The target is an HNH domain-containing protein from Candidatus Edwardsbacteria.

Target sequence (possibly a single domain): MFFSEQTLKKAWARAEGKCESTKVVDGRKVPCSRGLHWDKHGMLHEPEGWLARHRVQLANGIIDIAANCEVVCRECHRQATLETG

Starting nanobody binder, numbered sequentially: QVQLQESGGGLVQPGGSLRLSCAASGSISSGYNIGWYRQAPGKQREPVAISMYFMSSRYAEPVKGRFTISRDNAQNKVYLQMNSLKPEDTAVYYCWLMIIETGAESWGQGTQVTVSS

The predicted pose of the binder on its target:
């Protein structure tokens, strides 16, 4: 199950066109803030491509609200996948 | 893992038409973006037409009005209708798919389209 379009739009408005994740630089967490484009959702080959990520993942179902929907760039998504996998 | 198989490429005269098909198989358990990229000799691979899960289809500027992407969800196929073909459309065309929840990506092997007199 995945977020509704309404939830995506709310999360995107909050993100103001920027990646909402953090990255580690020299052992410290810093905001990523990479610029993204709305029209490039699910287009991670493109420089401004992005995905919506669950902050809390249920075993059965979804918490479909903007607070649970994190706007992330390719690199932050890839990094989190490697850490959790 | 999603596998993609393209078909429909070939040699066509300028002004002609071709229809590319891409069949997706394997584990498709959530929404996906699917479409076509192309690569001409000596150039980088570029997007052509993408059927988006949440948004209107995207087209590269050079193909707007000439190419139309469509999906057959019952058969997990995507099609690219290419009309008014020009020599500059000559390229290998690749089917591409991304699972929007995970970012998992798949590419086809490519099908050659050659537009020449």
């Amino acid at each position: 199950m995945f977020f509704s379009e309404q939830t995506l739009k709310k999360a995107w408005a909050r993100a103001e066109g920027k990646c909402e994740s953090t990255k580690v630089v020299d052992g410290r967490k810093v905001p990523c803030s990479r610029g993204l484009h709305w029209d490039k959702h699910g287009m991670l080959h493109e420089p401004e491509g992005w995905l919506a990520r669950h902050r809390v993942q249920l075993a059965n179902g979804i918490i479909d609200i903007a607070a649970n929907c994190e706007v992330v760039c390719r690199e932050c998504h890839r990094q989190a996948t490697l850490e959790t996998g | 893992q999603v596998q993609l198989q393209e078909s429909g490429g070939g040699l066509v005269q300028p002004g002609g038409s071709l229809r590319l098909s891409c069949a997706a198989s394997g584990s498709i358990s959530s929404g996906y973006n699917i479409g076509w990229y192309r690569q001409a000799p000596g150039k980088q691979r570029e997007p052509v037409a993408i059927s988006m899960y949440f948004m209107s289809s995207r087209y590269a500027e050079p193909v707007k009005g000439r190419f139309t992407i469509s999906r057959d969800n019952a058969q997990n196929k995507v099609y690219l209708q290419m009309n008014s073909l020009k020599p500059e459309d000559t390229a290998v065309y690749y089917c591409w798919l991304m699972i929007i929840e995970t970012g998992a990506e798949s590419w086809g092997q490519g099908t050659q389209v050659t537009v020449s007199s």

All structures and outcomes here are computed from models of the interface rather than measured.

## Step 1: Position 31

How would you categorise G to S at binder position 31: affinity-enhancing, affinity-reducing or affinity-neutral?

Prediction: Affinity-reducing. G31, in CDR1, has no steady target contact, and the serine variant cannot be placed reliably, so contacts do not explain the loss. The starting design remains the current lead.

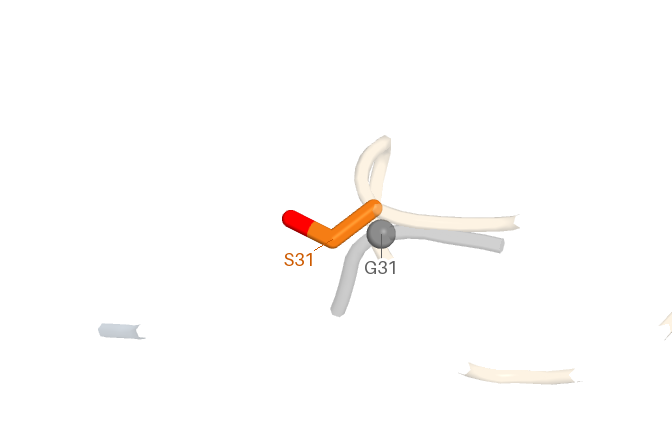
G to S at position 31, with no target residue near enough to draw; close-ups show old side chains gray, new ones orange and target residues blue. These views use one predicted model apiece and draw its polar contacts as dashes; a bond that most other predictions lack is treated as absent in the text.

## Step 2: Positions 54 and 100

Do F to V at position 54 and I to M at position 100 together raise, lower or preserve binding?

Prediction: They lower it sharply. In the current lead, F54 rests against target F2, E5, L8 and H41, and I100 against F2 and H41. The variant has no dependable pose; either substitution could disturb this shared patch. Neither is kept.

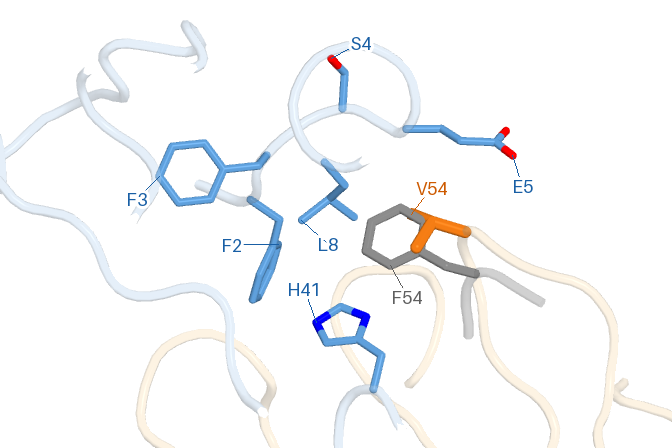
F to V at position 54, beside target F2, E5, L8 and H41.

## Step 3: Position 100

Does I to S at position 100 hurt binding?

Prediction: Yes, badly. Isoleucine covers target F2 and H41, whereas serine yields no convincing complex and is dropped. A small polar side chain probably cannot cover those rings.

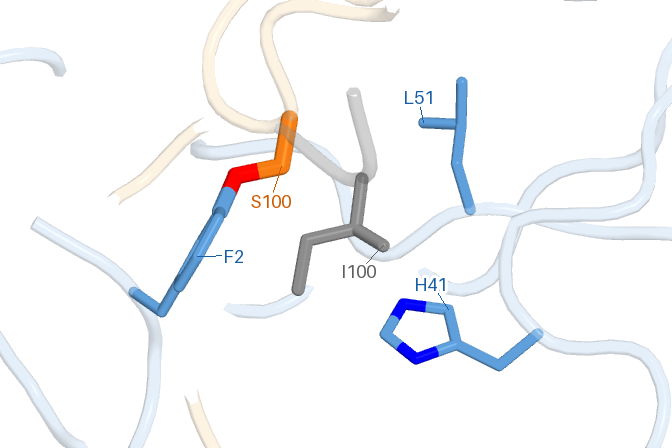
I to S at position 100, near target F2, H41 and L51.

## Step 4: Positions 98 and 102

Is M to I at position 98, with T to V at position 102, affinity-enhancing, affinity-reducing or affinity-neutral?

Prediction: Affinity-enhancing. In CDR3, residue 98 still meets target G42 and L44, and the backbone of 102 still hydrogen-bonds to target H77. These unchanged contacts leave the gain unexplained. Both substitutions enter the current lead.

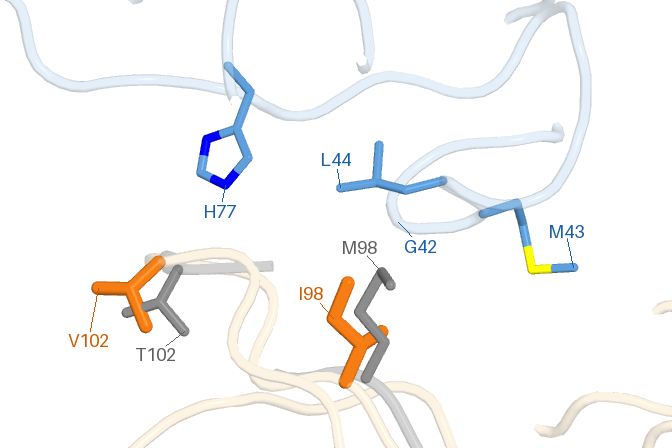
M to I at position 98 and T to V at position 102, with target G42, L44 and H77.

## Step 5: Position 33

Does N to Q at position 33 raise, lower or preserve binding?

Prediction: It lowers it greatly. N33 hydrogen-bonds to the target backbone at H41 and G42. Glutamine gives no reliable pose, perhaps because its extra methylene pushes the amide out of register. N33 stays.

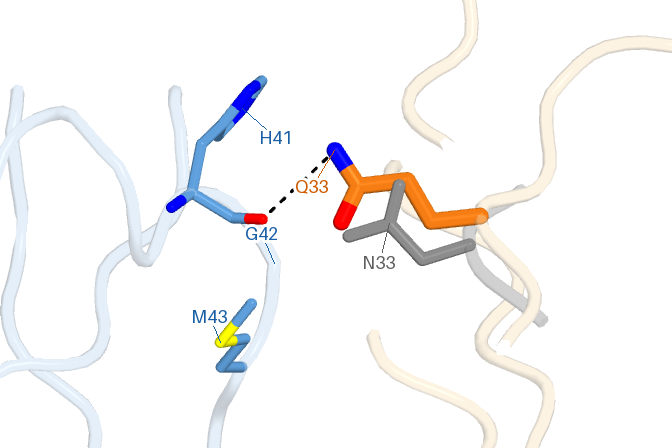
N to Q at position 33, beside target H41, G42 and M43.

## Step 6: Position 100

Does I to L at position 100 hurt binding?

Prediction: No, it helps. Leucine touches the same target F2 and H41, and its different branching may fit them better. It joins the current lead, although binder N33 loses its bond to target G42, and binder W96 its contact with target H45.

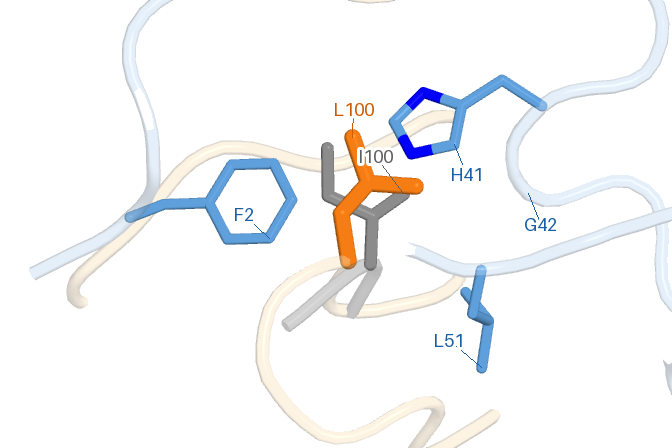
I to L at position 100, near target F2 and H41.

## Step 7: Positions 100 and 103

How would you classify L to V at position 100 with G to R at position 103: enhancing, reducing or neutral for affinity?

Prediction: Strongly affinity-reducing. L100 lies against target F2 and H41, while G103 only grazes target L44, L51 and H77. The variant's placement is uncertain: valine may be too short, or arginine too bulky. Both are discarded.

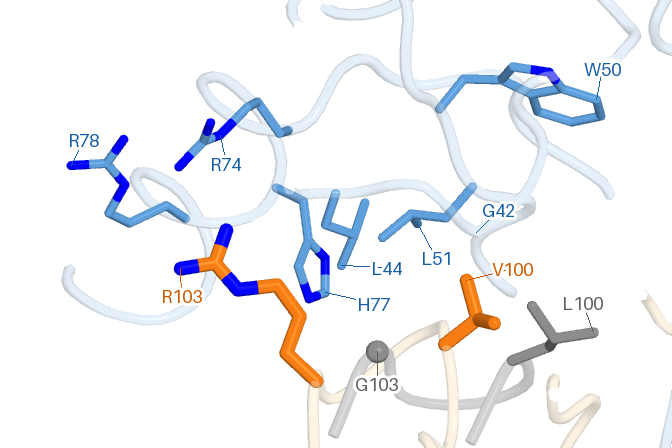
L to V at position 100 and G to R at position 103, with target L44, L51 and H77.

## Step 8: Position 101

Does E to A at position 101 raise, lower or preserve binding?

Prediction: It preserves it. E101 hydrogen-bonds to target Q57 and the M1 backbone, and touches M1 and F2. Alanine keeps only the F2 contact, suggesting those bonds add little overall. The current lead is unchanged.

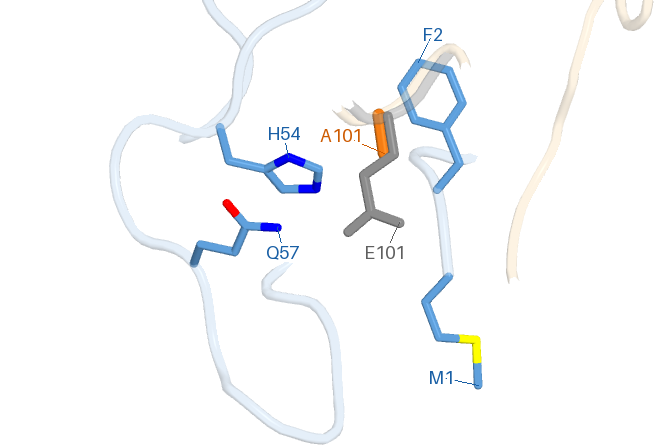
E to A at position 101, near target M1, F2 and Q57.

## Step 9: Positions 31 and 101

Do G to S at position 31 and E to S at position 101 hurt binding?

Prediction: No, they help. S31 gains contact with target F2, while S101 keeps F2 and gives up M1 and Q57. Binder Y53 now meets target F2 and L8 and hydrogen-bonds to the F3 backbone. Binder F54 leaves target F2 and H41, and binder M55 leaves target D39.

Both serines enter the current lead. Since S31 alone is unfavorable in step 1, its effect seems to depend on the surrounding sequence.

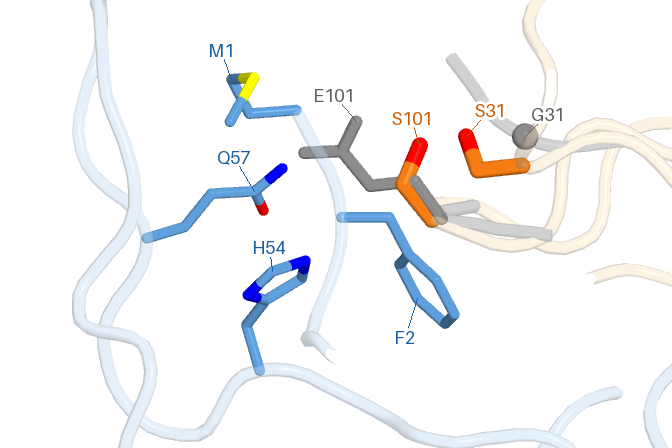
G to S at position 31 and E to S at position 101, with target M1, F2 and Q57.

## Step 10: Positions 33 and 101

Is N to K at position 33, with S to K at position 101, affinity-enhancing, affinity-reducing or affinity-neutral?

Prediction: Strongly affinity-reducing. N33 bonds to the backbone of target H41, and S101 touches target F2; the lysine pair has no trustworthy pose and is dropped. Step 5 makes position 33 the likelier cause.

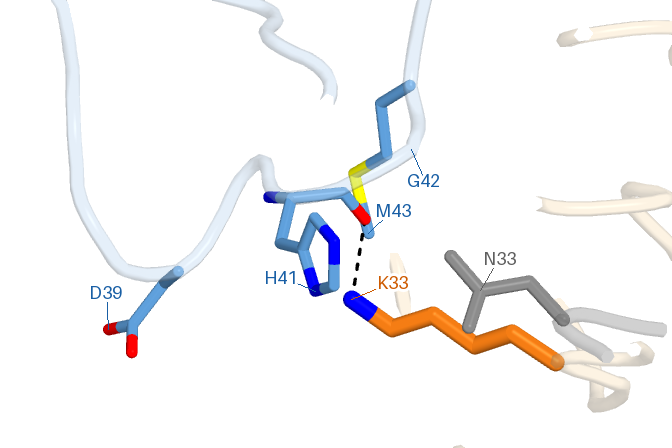
N to K at position 33, near target D39, H41 and G42.

## Step 11: Positions 54 and 103

Do F to S at position 54 and G to N at position 103 raise, lower or preserve binding?

Prediction: They lower it steeply. F54 sits against target E5, L8 and W38, and G103 brushes target L44, L51 and H77. No reliable complex emerges, possibly through loss of the ring or crowding at 103. The current lead stands.

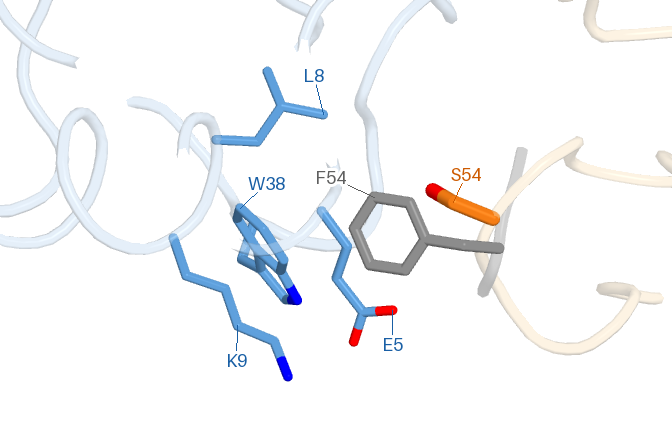
F to S at position 54, overlaid on the current lead's pose, with target E5, L8 and W38.

## Step 12: Positions 31 and 50

Do S to Y at position 31 and I to P at position 50 hurt binding?

Prediction: Yes, severely. S31 contacts target F2, and I50 target M43, but the variant cannot be positioned with confidence. Tyrosine may crowd F2, or proline may distort the binder's backbone. Neither is kept.

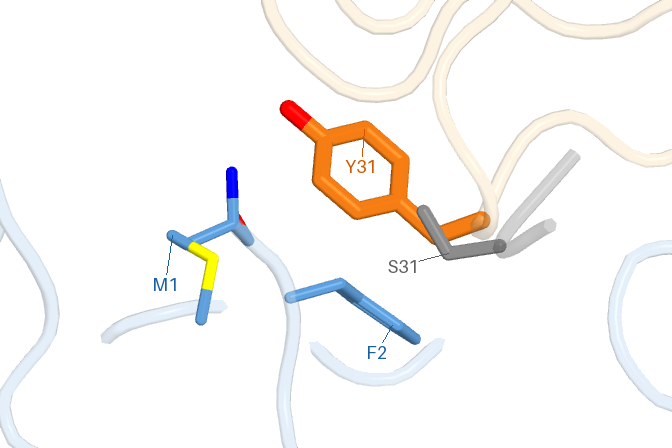
S to Y at position 31, overlaid on the current lead's pose, with target M1 and F2.

## Step 13: Positions 54 and 101

How would you categorise F to W at position 54 with S to N at position 101: enhancing, reducing or neutral for affinity?

Prediction: Strongly affinity-reducing. W54 keeps target E5 and L8 but loses W38, while N101 still touches target F2. Binder M55 regains target D39, but binder Y53 loses target L8 and its F3 backbone bond. The larger ring may displace its neighbour, though it is not tested alone. The pair is dropped.

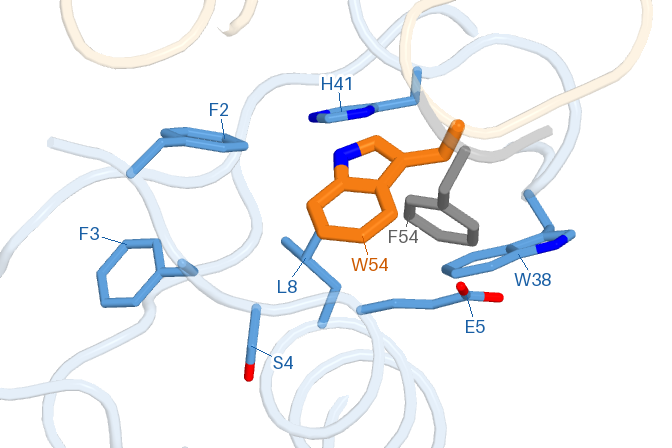
F to W at position 54, near target F3, E5, L8 and W38.

## Step 14: Position 54

Does F to N at position 54 raise, lower or preserve binding?

Prediction: It lowers it greatly. Asparagine loses target E5, L8 and W38 and finds no steady partner. Binder Y53 trades target F2 and F3 for E5 and H41, binder M55 loses target W38, and binder R58 gains a bond to the backbone of target D39. The new contacts apparently cannot replace the phenyl ring's packing, and F54 stays.

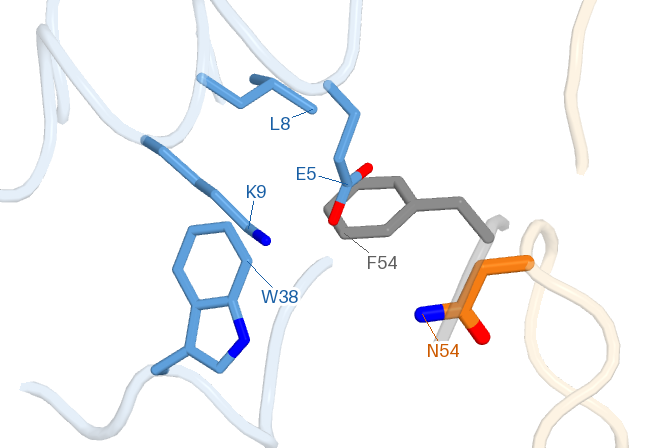
F to N at position 54, beside target E5, L8 and W38.

## Step 15: Positions 98 and 101

Do I to M at position 98 and S to R at position 101 hurt binding?

Prediction: No, binding is essentially unchanged. M98 retains target G42 and L44. R101 exchanges target F2 for hydrogen bonds to the backbone of M1, L58 and G61, and binder G103 gains a backbone bond to target H77. The extra bonds come with no net gain, and the current lead stands.

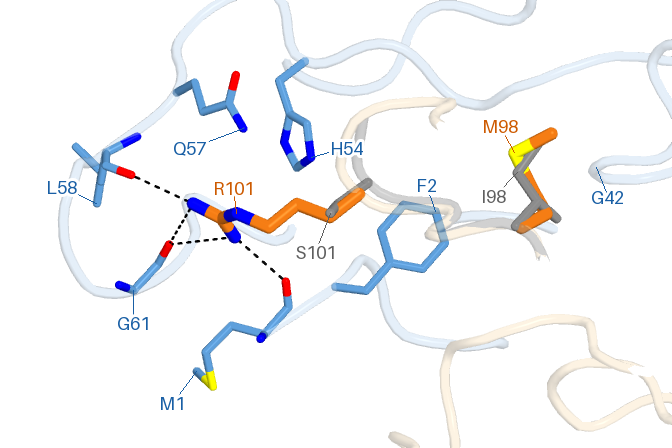
I to M at position 98 and S to R at position 101, with target M1, G42, L58 and G61.

## Step 16: Positions 57 and 101

Is S to I at position 57, with S to R at position 101, affinity-enhancing, affinity-reducing or affinity-neutral?

Prediction: Affinity-reducing. Residue 57 has no consistent target contact before or after. R101 leaves target F2, bonds to the M1 and L58 backbones and touches H54. The contacts do not reveal which substitution is costly, and neither is kept.

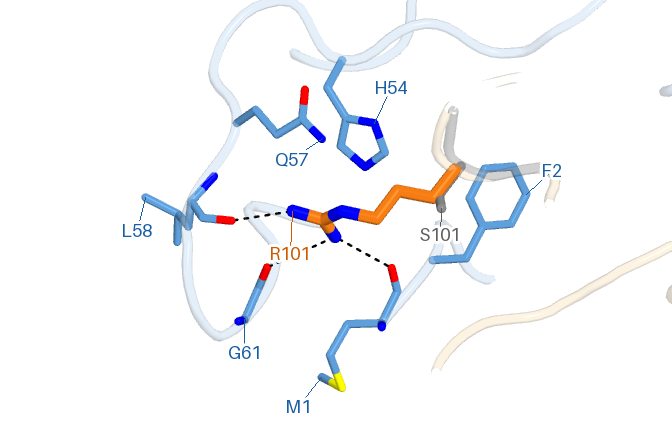
S to R at position 101, near target M1, H54 and L58.

## Step 17: Positions 53 and 98

Do Y to H at position 53 and I to L at position 98 raise, lower or preserve binding?

Prediction: They lower it. H53 loses tyrosine's hold on target F2, F3 and L8, and L98 keeps target L44 but not G42. Binder M55 gains target D39 and H41, apparently too little to compensate. Both substitutions are dropped.

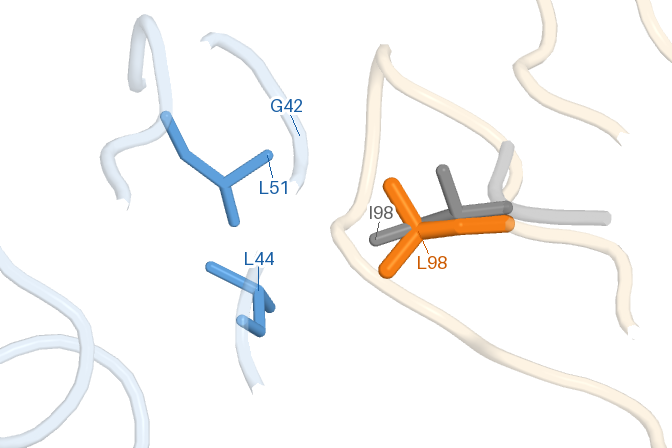
I to L at position 98, with target G42, L44 and L51.

## What the predictions favor

The best design is the current lead from step 9, predicted to bind far better than the start. It carries G to S at position 31, M to I at 98, I to L at 100, E to S at 101 and T to V at 102.

Final sequence: QVQLQESGGGLVQPGGSLRLSCAASGSISSSYNIGWYRQAPGKQREPVAISMYFMSSRYAEPVKGRFTISRDNAQNKVYLQMNSLKPEDTAVYYCWLIILSVGAESWGQGTQVTVSS

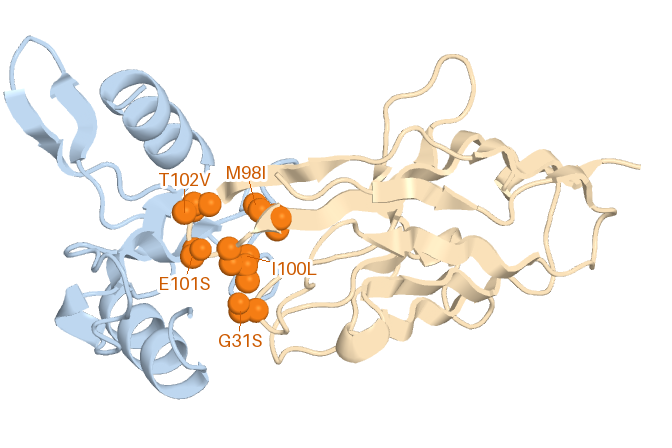
The final complex, with the target pale blue, the binder pale orange and substituted side chains as orange spheres.

The predictions favor nonpolar cover for target F2, L8, W38 and H41, supplied by binder Y53, F54 and L100, with small serines at 31 and 101 beside F2. They also favor the short amide of N33 against the target's H41 backbone. Binder I98 meets target G42 and L44, and binder I50, M52 and W96 surround target M43. Binder R58 forms a salt bridge with target E46, and binder E105 and W107 engage target H45, though these three are never varied.

The models argue against small polar residues at 54 or 100 and longer side chains at 33. Resizing F54, replacing Y53 or G103, and proline at 50 also look risky, but only on evidence from paired substitutions. Position 101 is more tolerant, yet extra hydrogen bonds there bring no evident gain in predicted affinity.